Interviewer: What is the target, and where does the binder sit?

Designer: It is an HPt domain-containing protein from Rhodobacterales. The site combines a strand near its N-terminus, the following loop, and a helical face where charged residues surround small hydrophobic ones. Every structure and change in binding discussed here is computed, not measured.

Interviewer: The target sequence is: MRAENVVALRLCEQIRQDAEPIAAIYRDLGTASAEHVVSRALGELALAMAGLADRVRAHDLADLDRQLRRLQGMAGPLGMVSLAEVAGDVRVCLTRADVTAFAAVWARLLRVAERSLSADTDLLDQTI

The starting 90-residue minibinder is: SKTNRDLLELIDSYASALDEIIEAAEEAIEDGDVEALKDAKYKLRGLAAEFQDAALEFEGKLIPEKTEKKFQELFEEFDEAKEDIKEALQ

Predicted starting complex, target first:
């Protein structure tokens, strides 16, 4: 009888990005102008996400729904499909006052935001 | 093999919770209860996030291939349930 084989556990978290919205910006404005517009939009999204994280750490949830809606509005034009979707899930958790689900879905929002911003920032750095 | 025991317990716990959500979703579909089906969708997405968060501490650890297969099968069950509920809500 053969000994049981062992493998390293792999975790595969799917994150969806749509490349078309940013590609359309480049087509409409040309490379130099598009890089400026996209870089500014990514910077604003990163600041919005940091502001959200600060509010949650301070237990300041009063304006959180509005800030999450704003985040969704920033993510959509950049093709950040998963980021917008998870931000919406957090908003549903707030509406339901579901503390347990909020904690888990919030943690996912942070991971998705980090990965979404890192991918786009790396692309801009390579073109520059 | 404490790591294997802990992971099997995690898998069993979340599989049971997922089965409860799937049962509720199937009942909502049979009854035409759209609000109950939306509630099942919400609970499913929350549970998936919880499972993924709990599973992070096991990433990269060596486990029996049989246990790894059970783990991946549970991920597939979450995805399948998501698609089934999505189709039923359309």
């Amino acid at each position: 009888m053969r000994a049981e084989n062992v493998v390293a556990l792999r975790l595969c978290e799917q994150i969806r990005q749509d490349a078309e919205p940013i590609a359309a910006i480049y087509r409409d404005l040309g490379t130099a102008s598009a890089e400026h517009v996209v870089s500014r939009a990514l910077g604003e999204l990163a600041l919005a996400m940091a502001g959200l994280a600060d509010r949650v750490r301070a237990h300041d949830l009063a304006d959180l729904d509005r800030q999450l809606r704003r985040l969704q509005g920033m993510a959509g034009p950049l093709g950040m499909v998963s980021l917008a979707e998870v931000a919406g899930d957090v908003r549903v958790c707030l509406t339901r006052a579901d503390v347990t689900a909020f904690a888990a879905v919030w943690a996912r929002l942070l991971r998705v935001a980090e990965r979404s911003l890192s991918a786009d920032t790396d692309l801009l750095d390579q073109t520059i | 093999s404490k790591t294997n025991r802990d992971l099997l317990e995690l898998i069993d716990s979340y599989a049971s919770a997922l089965d409860e959500i799937i049962e509720a979703a199937e009942e909502a579909i049979e009854d035409g209860d759209v609000e109950a089906l939306k509630d099942a969708k919400y609970k499913l997405r929350g549970l998936a996030a919880e499972f993924q968060d709990a599973a992070l501490e096991f990433e990269g650890k060596l486990i029996p291939e049989k246990t790894e297969k059970k783990f991946q099968e549970l991920f597939e069950e979450f995805d399948e349930a998501k698609e089934d509920i999505k189709e039923a809500l359309q």

How do they meet?

Designer: The binder's helix 2 lies across the helical face, its short strand pairs with target Val7 and Leu9, and its helix 3 runs alongside the target's strand and loop. Each mutant is compared with the incumbent, the best design so far.

Interviewer: Is the Y42H+E50Q mutant predicted to bind more strongly?

Designer: No, it is predicted to bind far more weakly, with no reliable placement. In helix 2, Tyr42 normally rests against target Val92, Cys93 and Arg96 and hydrogen-bonds to Asp98, while binder Glu50 touches target Ala104. Histidine may be too short to replace tyrosine, but neither mutation is isolated.

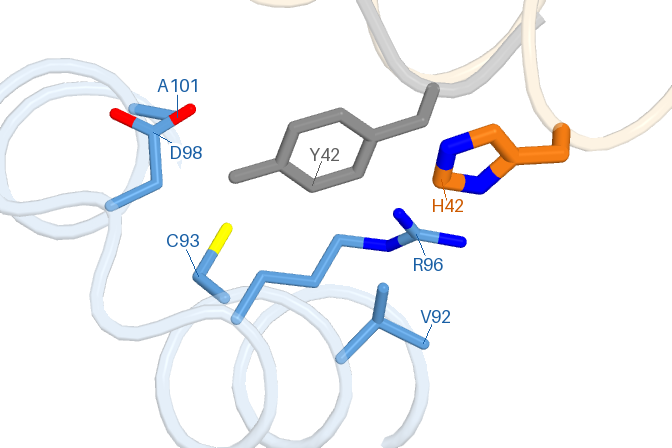
Y42H beside target Val92, Cys93, Arg96 and Asp98, with the old side chain gray, the new one orange and target residues blue. Throughout, dashed lines are the polar contacts of just the one model drawn; the description keeps to bonds found in a majority of the models.

Interviewer: Judge K38E+A48Q: does binding drop?

Designer: No, predicted binding climbs, and this becomes the incumbent. In helix 2, position 38 only grazes target Arg96 before and after, and position 48 has no steady partner. Negative charge may suit that arginine's surroundings, but the contacts don't explain the gain.

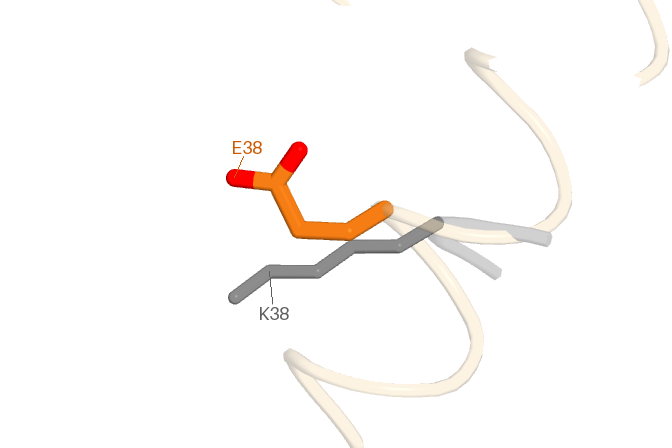
K38E, with no target residue close enough to draw.

Interviewer: Is Y42L+E50Q expected to enhance or reduce affinity?

Designer: It is expected to reduce it greatly, leaving no dependable pose. Leucine lacks both the ring and the hydroxyl that binder Tyr42 presents to the helical face. E50Q is present again, though, so blame remains uncertain.

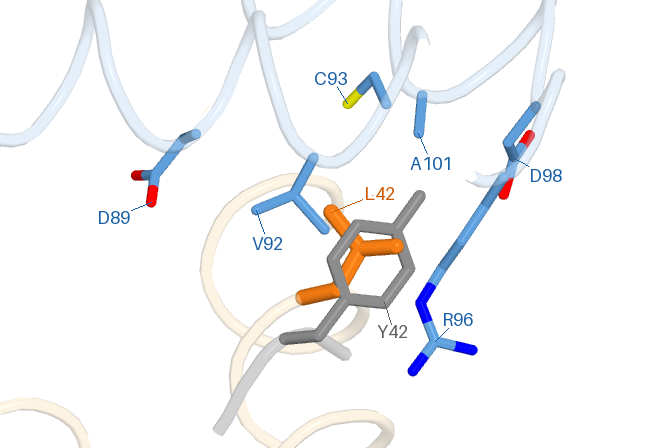
Y42L among target Asp89, Val92, Cys93, Arg96 and Asp98.

Interviewer: Is D39Q+Q52W likely to harm binding?

Designer: Yes, it is predicted to be harmful. In helix 2, Asp39's salt bridge to target Arg96 becomes a hydrogen bond. Binder Trp52 lies against target Leu11, Cys12 and Glu13, but gives up glutamine's hydrogen bond to Arg108. The added packing apparently cannot repay those polar losses.

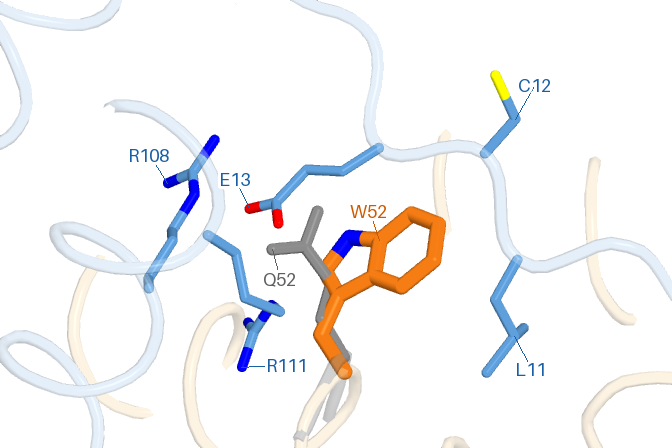
Q52W with target Leu11, Cys12, Glu13, Arg108 and Arg111.

Interviewer: Is E38Q+I63V predicted to bind more strongly?

Designer: No, modelled binding is weaker. Binder position 38 loses its charge and still only brushes target Arg96. In the binder's strand, Val63 keeps the backbone hydrogen bond to target Val7 but loses isoleucine's contact with Leu9, which binder Leu7 now touches. Either mutation could be responsible.

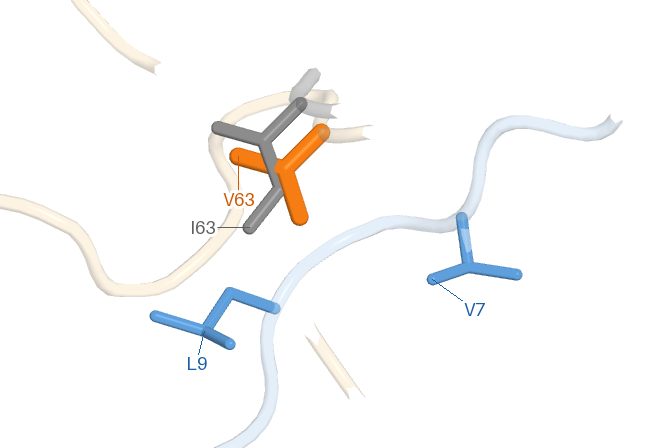
I63V beside target Val7 and Leu9.

Interviewer: Judge A49R+F75H: does binding drop?

Designer: Yes, predicted binding drops steeply, and no convincing complex forms. Binder Ala49 sits against target Ala104 and Val105, where arginine probably cannot fit. In helix 3, histidine also replaces Phe75, making the surface that meets target Cys12 and Glu13 more polar.

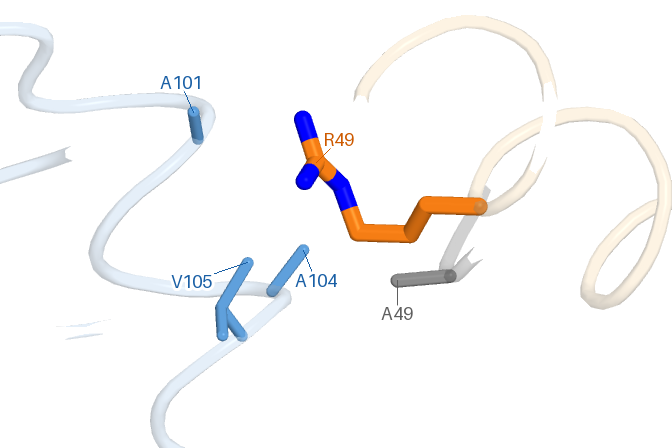
A49R facing target Ala101, Ala104 and Val105.

Interviewer: Should G60R+I63M enhance or reduce affinity?

Designer: A large reduction is expected, with the binder's position uncertain. Its Gly60 and Ile63 normally make backbone hydrogen bonds to target Leu9 and Val7. Glycine permits unusual backbone angles and branched isoleucine favors strands, so either replacement might upset the pairing.

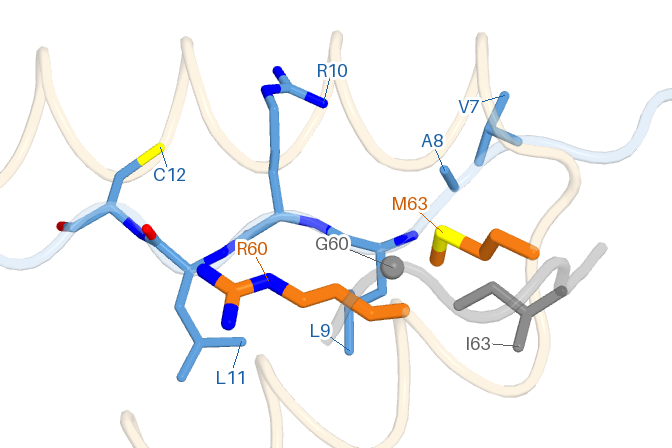
G60R+I63M laid onto the incumbent's pose, along target Val7 through Cys12.

Interviewer: Is I63V+E68Y likely to be harmful?

Designer: No, it is predicted to be neutral, so the incumbent stays. Binder Val63 keeps both strand pairing and contact with target Leu9 this time. In helix 3, Tyr68 trades glutamate's salt bridge with target Arg10 for a bond to that residue's backbone and contact with Leu9. Binder Gln72 loses its own bond to that backbone, so gains and losses may cancel.

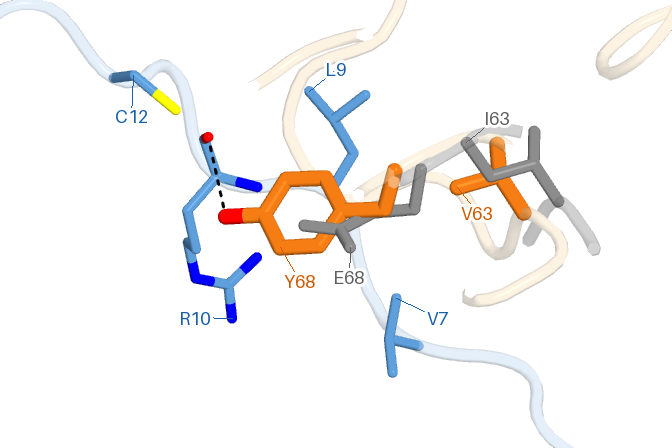
I63V+E68Y with target Val7, Leu9, Arg10 and Cys12.

Interviewer: Is L62W+Q72F predicted to bind more strongly?

Designer: No, the prediction is weaker binding. In the binder's strand, Trp62 extends leucine's contact with target Ala8 to Val6 and Val7. In helix 3, Phe72 reaches target Leu9 but cannot hydrogen-bond to Arg10's backbone, and binder Glu65 loses a hydrogen bond to target Asn5. Those bonds may matter more than the extra hydrophobic contact.

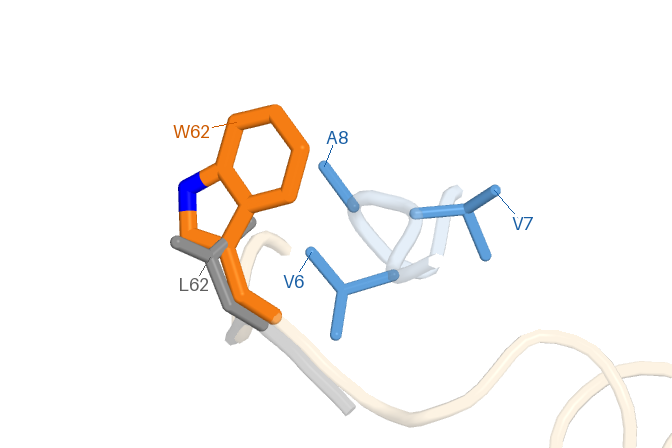
L62W beside target Val6, Val7 and Ala8.

Interviewer: Judge V34E+Y42F: does binding drop?

Designer: Yes, computed binding drops. Position 34 in helix 2 makes no lasting target contact either way. Binder Phe42 preserves the ring's packing and adds target Ala101, but loses the hydrogen bond to Asp98, making the missing hydroxyl the likelier cause.

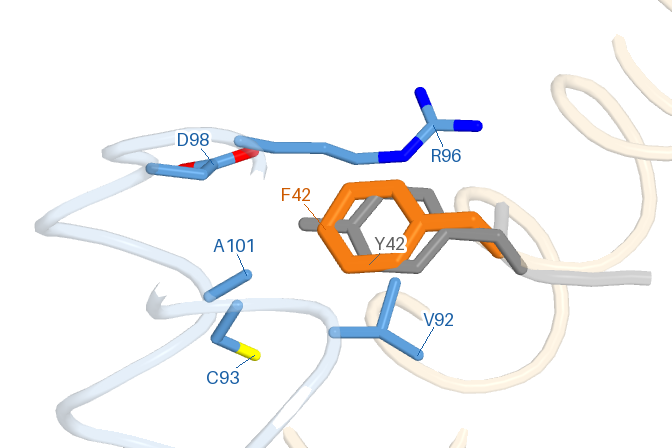
Y42F among target Val92, Cys93, Arg96, Asp98 and Ala101.

Interviewer: Is D39W+L56I expected to enhance or reduce affinity?

Designer: It is expected to reduce it sharply, and no trustworthy pose emerges. Tryptophan cannot replace binder Asp39's salt bridge to target Arg96. Binder Leu56 normally touches target Leu11, and isoleucine, branching closer to the backbone, may fit that helix 2 position less well.

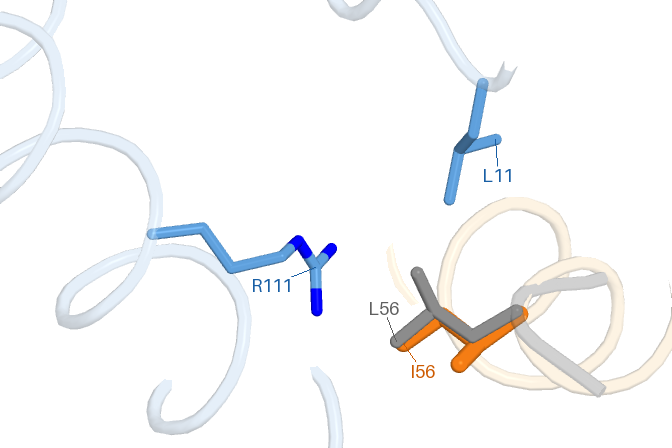
L56I near target Leu11 and Arg111.

Interviewer: Is P64V+E68W likely to harm binding?

Designer: Yes, the predicted harm is large. Binder Trp68 still touches target Val7, but the salt bridge to Arg10 disappears, as does binder Gln72's bond to that arginine's backbone. In the binder's strand, Val64 contacts target Glu4, which proline only skims. Losing the polar links, or proline's rigidity, could explain the decline.

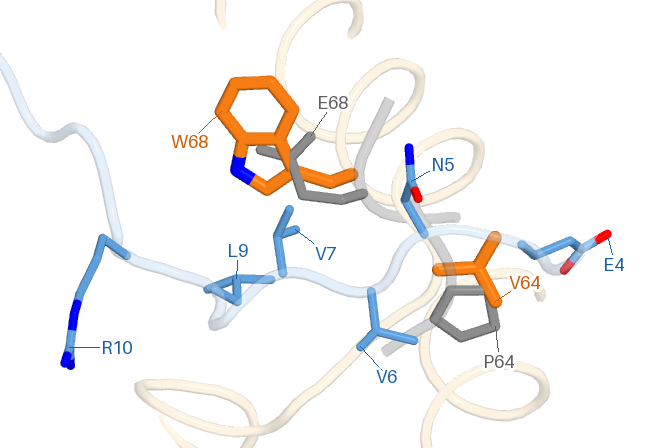
P64V+E68W with target Glu4 through Val7, Leu9 and Arg10.

Interviewer: Is D39W+D79A predicted to bind more strongly?

Designer: No, it is predicted to bind far more weakly, without a settled pose. Asp79 in helix 3 hardly reaches target Gln14, so suspicion falls mainly on exchanging binder Asp39's salt bridge to target Arg96 for a bulky ring.

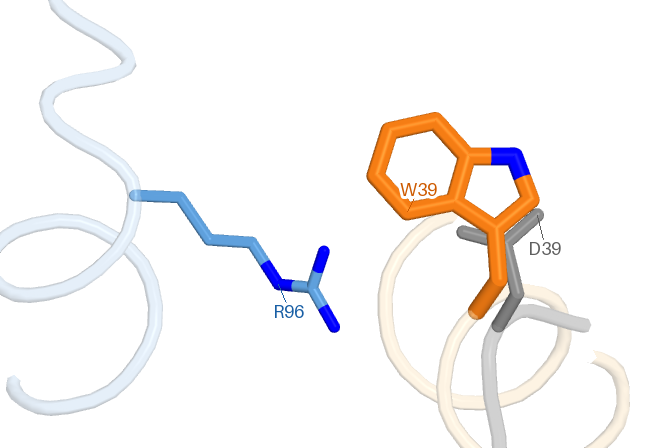
D39W beside target Arg96.

Interviewer: Judge D39W+A49I: does binding drop?

Designer: Yes, modelled binding drops heavily, and the binder cannot be placed reliably. The same salt bridge is removed, while isoleucine may crowd target Ala104 and Val105. With D39W present, A49I's own cost is unknown.

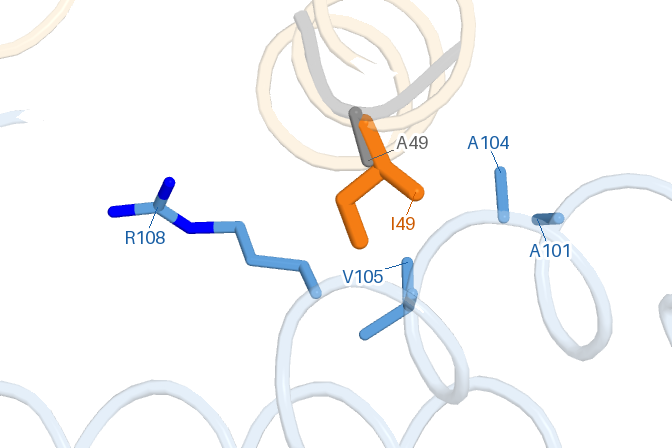
A49I laid onto the incumbent's pose, facing target Ala101, Ala104, Val105 and Arg108.

Interviewer: Should E50P+K61M enhance or reduce affinity?

Designer: A severe reduction is expected, with no clear docking. Binder Lys61 bonds to target Leu9 through its backbone, which methionine could also do. Proline is more suspect: lacking a backbone amide hydrogen, it may distort helix 2 where Glu50 meets target Ala104.

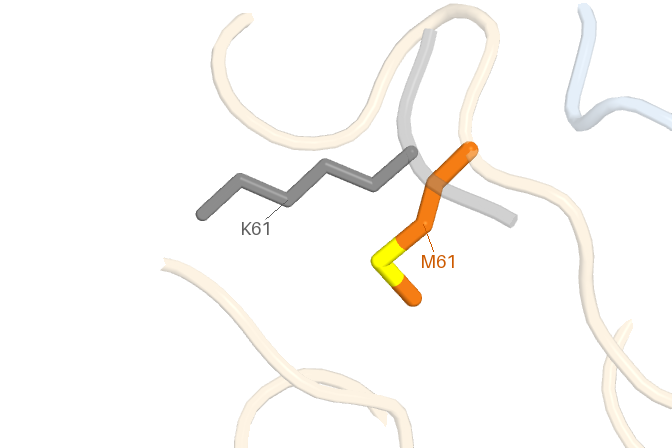
K61M, with no target residue near enough to show.

Interviewer: Is R45Y+E59F likely to be harmful?

Designer: Yes, it is predicted to be very harmful, leaving the complex unresolved. Arg45 in helix 2 forms salt bridges with target Glu85 and Asp89, which tyrosine cannot reproduce. Replacing Glu59, a binder loop residue against target Leu11, may also contribute.

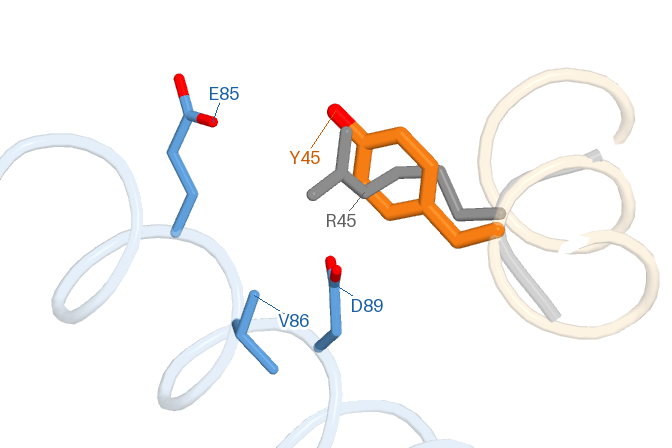
R45Y laid onto the incumbent's pose, beside target Glu85, Val86 and Asp89.

Interviewer: Is Y42F+F58W predicted to bind more strongly?

Designer: No, computed binding weakens. At the end of helix 2, either ring at 58 only grazes target Leu9. Binder Phe42 again loses the bond to target Asp98. A repeated decline with a different partner mutation strengthens the case for tyrosine's hydroxyl.

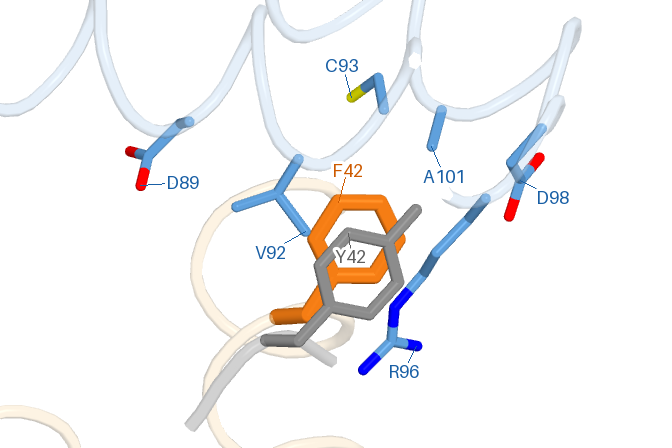
Y42F with target Asp89, Val92, Cys93, Arg96, Asp98 and Ala101.

Interviewer: Judge E50Q+F75M: does binding drop?

Designer: No, predicted binding climbs, and both mutations join the incumbent. Binder Gln50 keeps the contact with target Ala104. Binder Met75 settles against target Leu11, whereas phenylalanine meets Cys12 and Glu13. A flexible hydrophobic chain may suit that leucine, though the credit cannot be divided. E50Q's presence here also suggests that Y42H and Y42L drive the losses in their mutants.

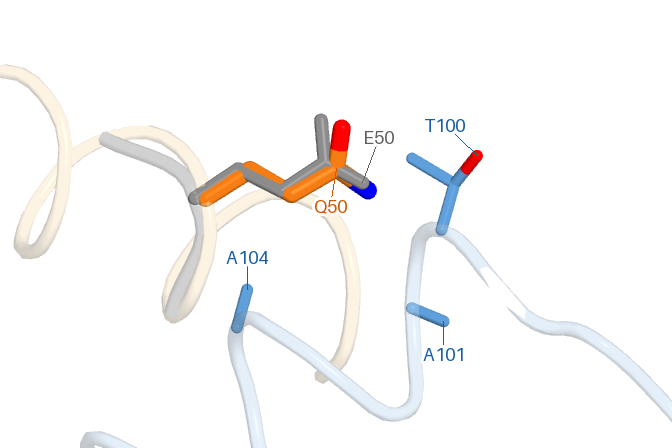
E50Q beside target Thr100, Ala101 and Ala104.

Interviewer: Is E65V+K82D expected to enhance or reduce affinity?

Designer: It is expected to enhance it greatly, and both helix 3 mutations are kept. Val65 retains the backbone bond to target Asn5, loses the other hydrogen bond to it, and shifts its packing from Val7 to Val6. Binder Asp82 removes lysine's like-charge encounter with target Arg108 but introduces one with Glu85. Elsewhere, binder Gln48 gains contact with target Arg108, while binder Asp53 loses its salt bridge to target Arg111. Relief around Arg108 may help, but these mixed changes don't fully explain the gain.

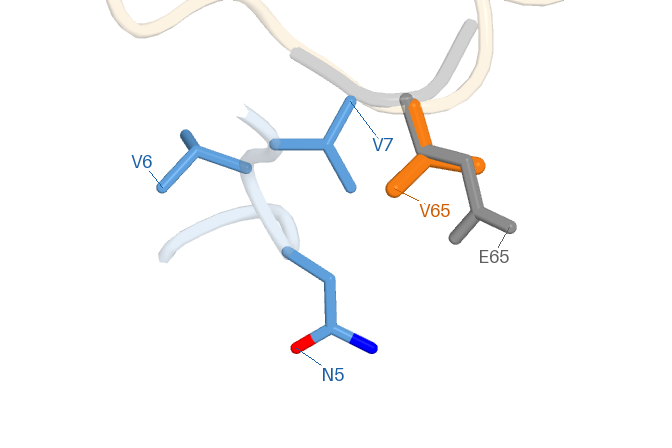
E65V beside target Asn5, Val6 and Val7.

Interviewer: Which design ranks best overall?

Designer: The one carrying K38E+A48Q+E50Q+E65V+F75M+K82D. It has a confidently modelled interface and is predicted to bind far better than the start. Its sequence is: SKTNRDLLELIDSYASALDEIIEAAEEAIEDGDVEALEDAKYKLRGLQAQFQDAALEFEGKLIPVKTEKKFQELMEEFDEADEDIKEALQ

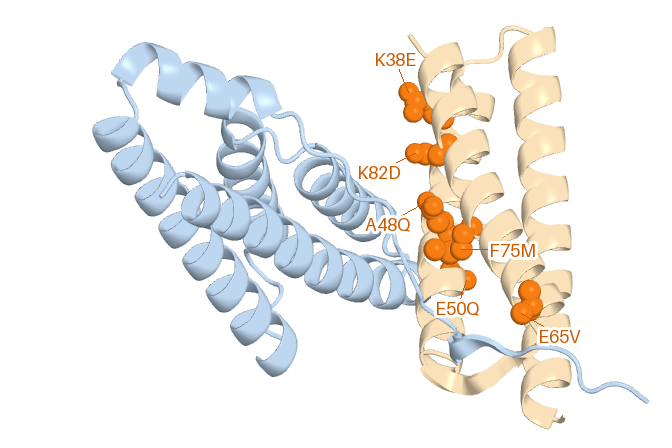
The final complex, with the target pale blue, the binder pale orange and side chains that differ from the start as orange spheres.

Interviewer: What does this target want from a binder?

Designer: On helix 2, the predictions favor matched polar chemistry: aspartate at 39 for target Arg96, arginine at 45 for target Glu85 and Asp89, and tyrosine at 42, with its ring against target Val92 and Cys93 and its hydroxyl at Asp98. The best design also keeps a small alanine at 49 and uses glutamines at 48 and 52 to hydrogen-bond to target Arg108.

Along the target's strand, they favor backbone pairing through binder Gly60, Lys61, Ile63 and Val65, with Gln72 holding the backbone of target Arg10. Hydrophobic binder residues Leu56, Ile63, Phe71 and Met75 cover target Leu9 and Leu11. Acids in place of lysines at binder 38 and 82 accompany predicted gains, although paired mutations leave individual credit uncertain.

The predictions argue against trading salt bridges or hydrogen bonds for aromatic bulk and, more tentatively, against enlarging binder Ala49, replacing its Gly60 or putting proline into helix 2.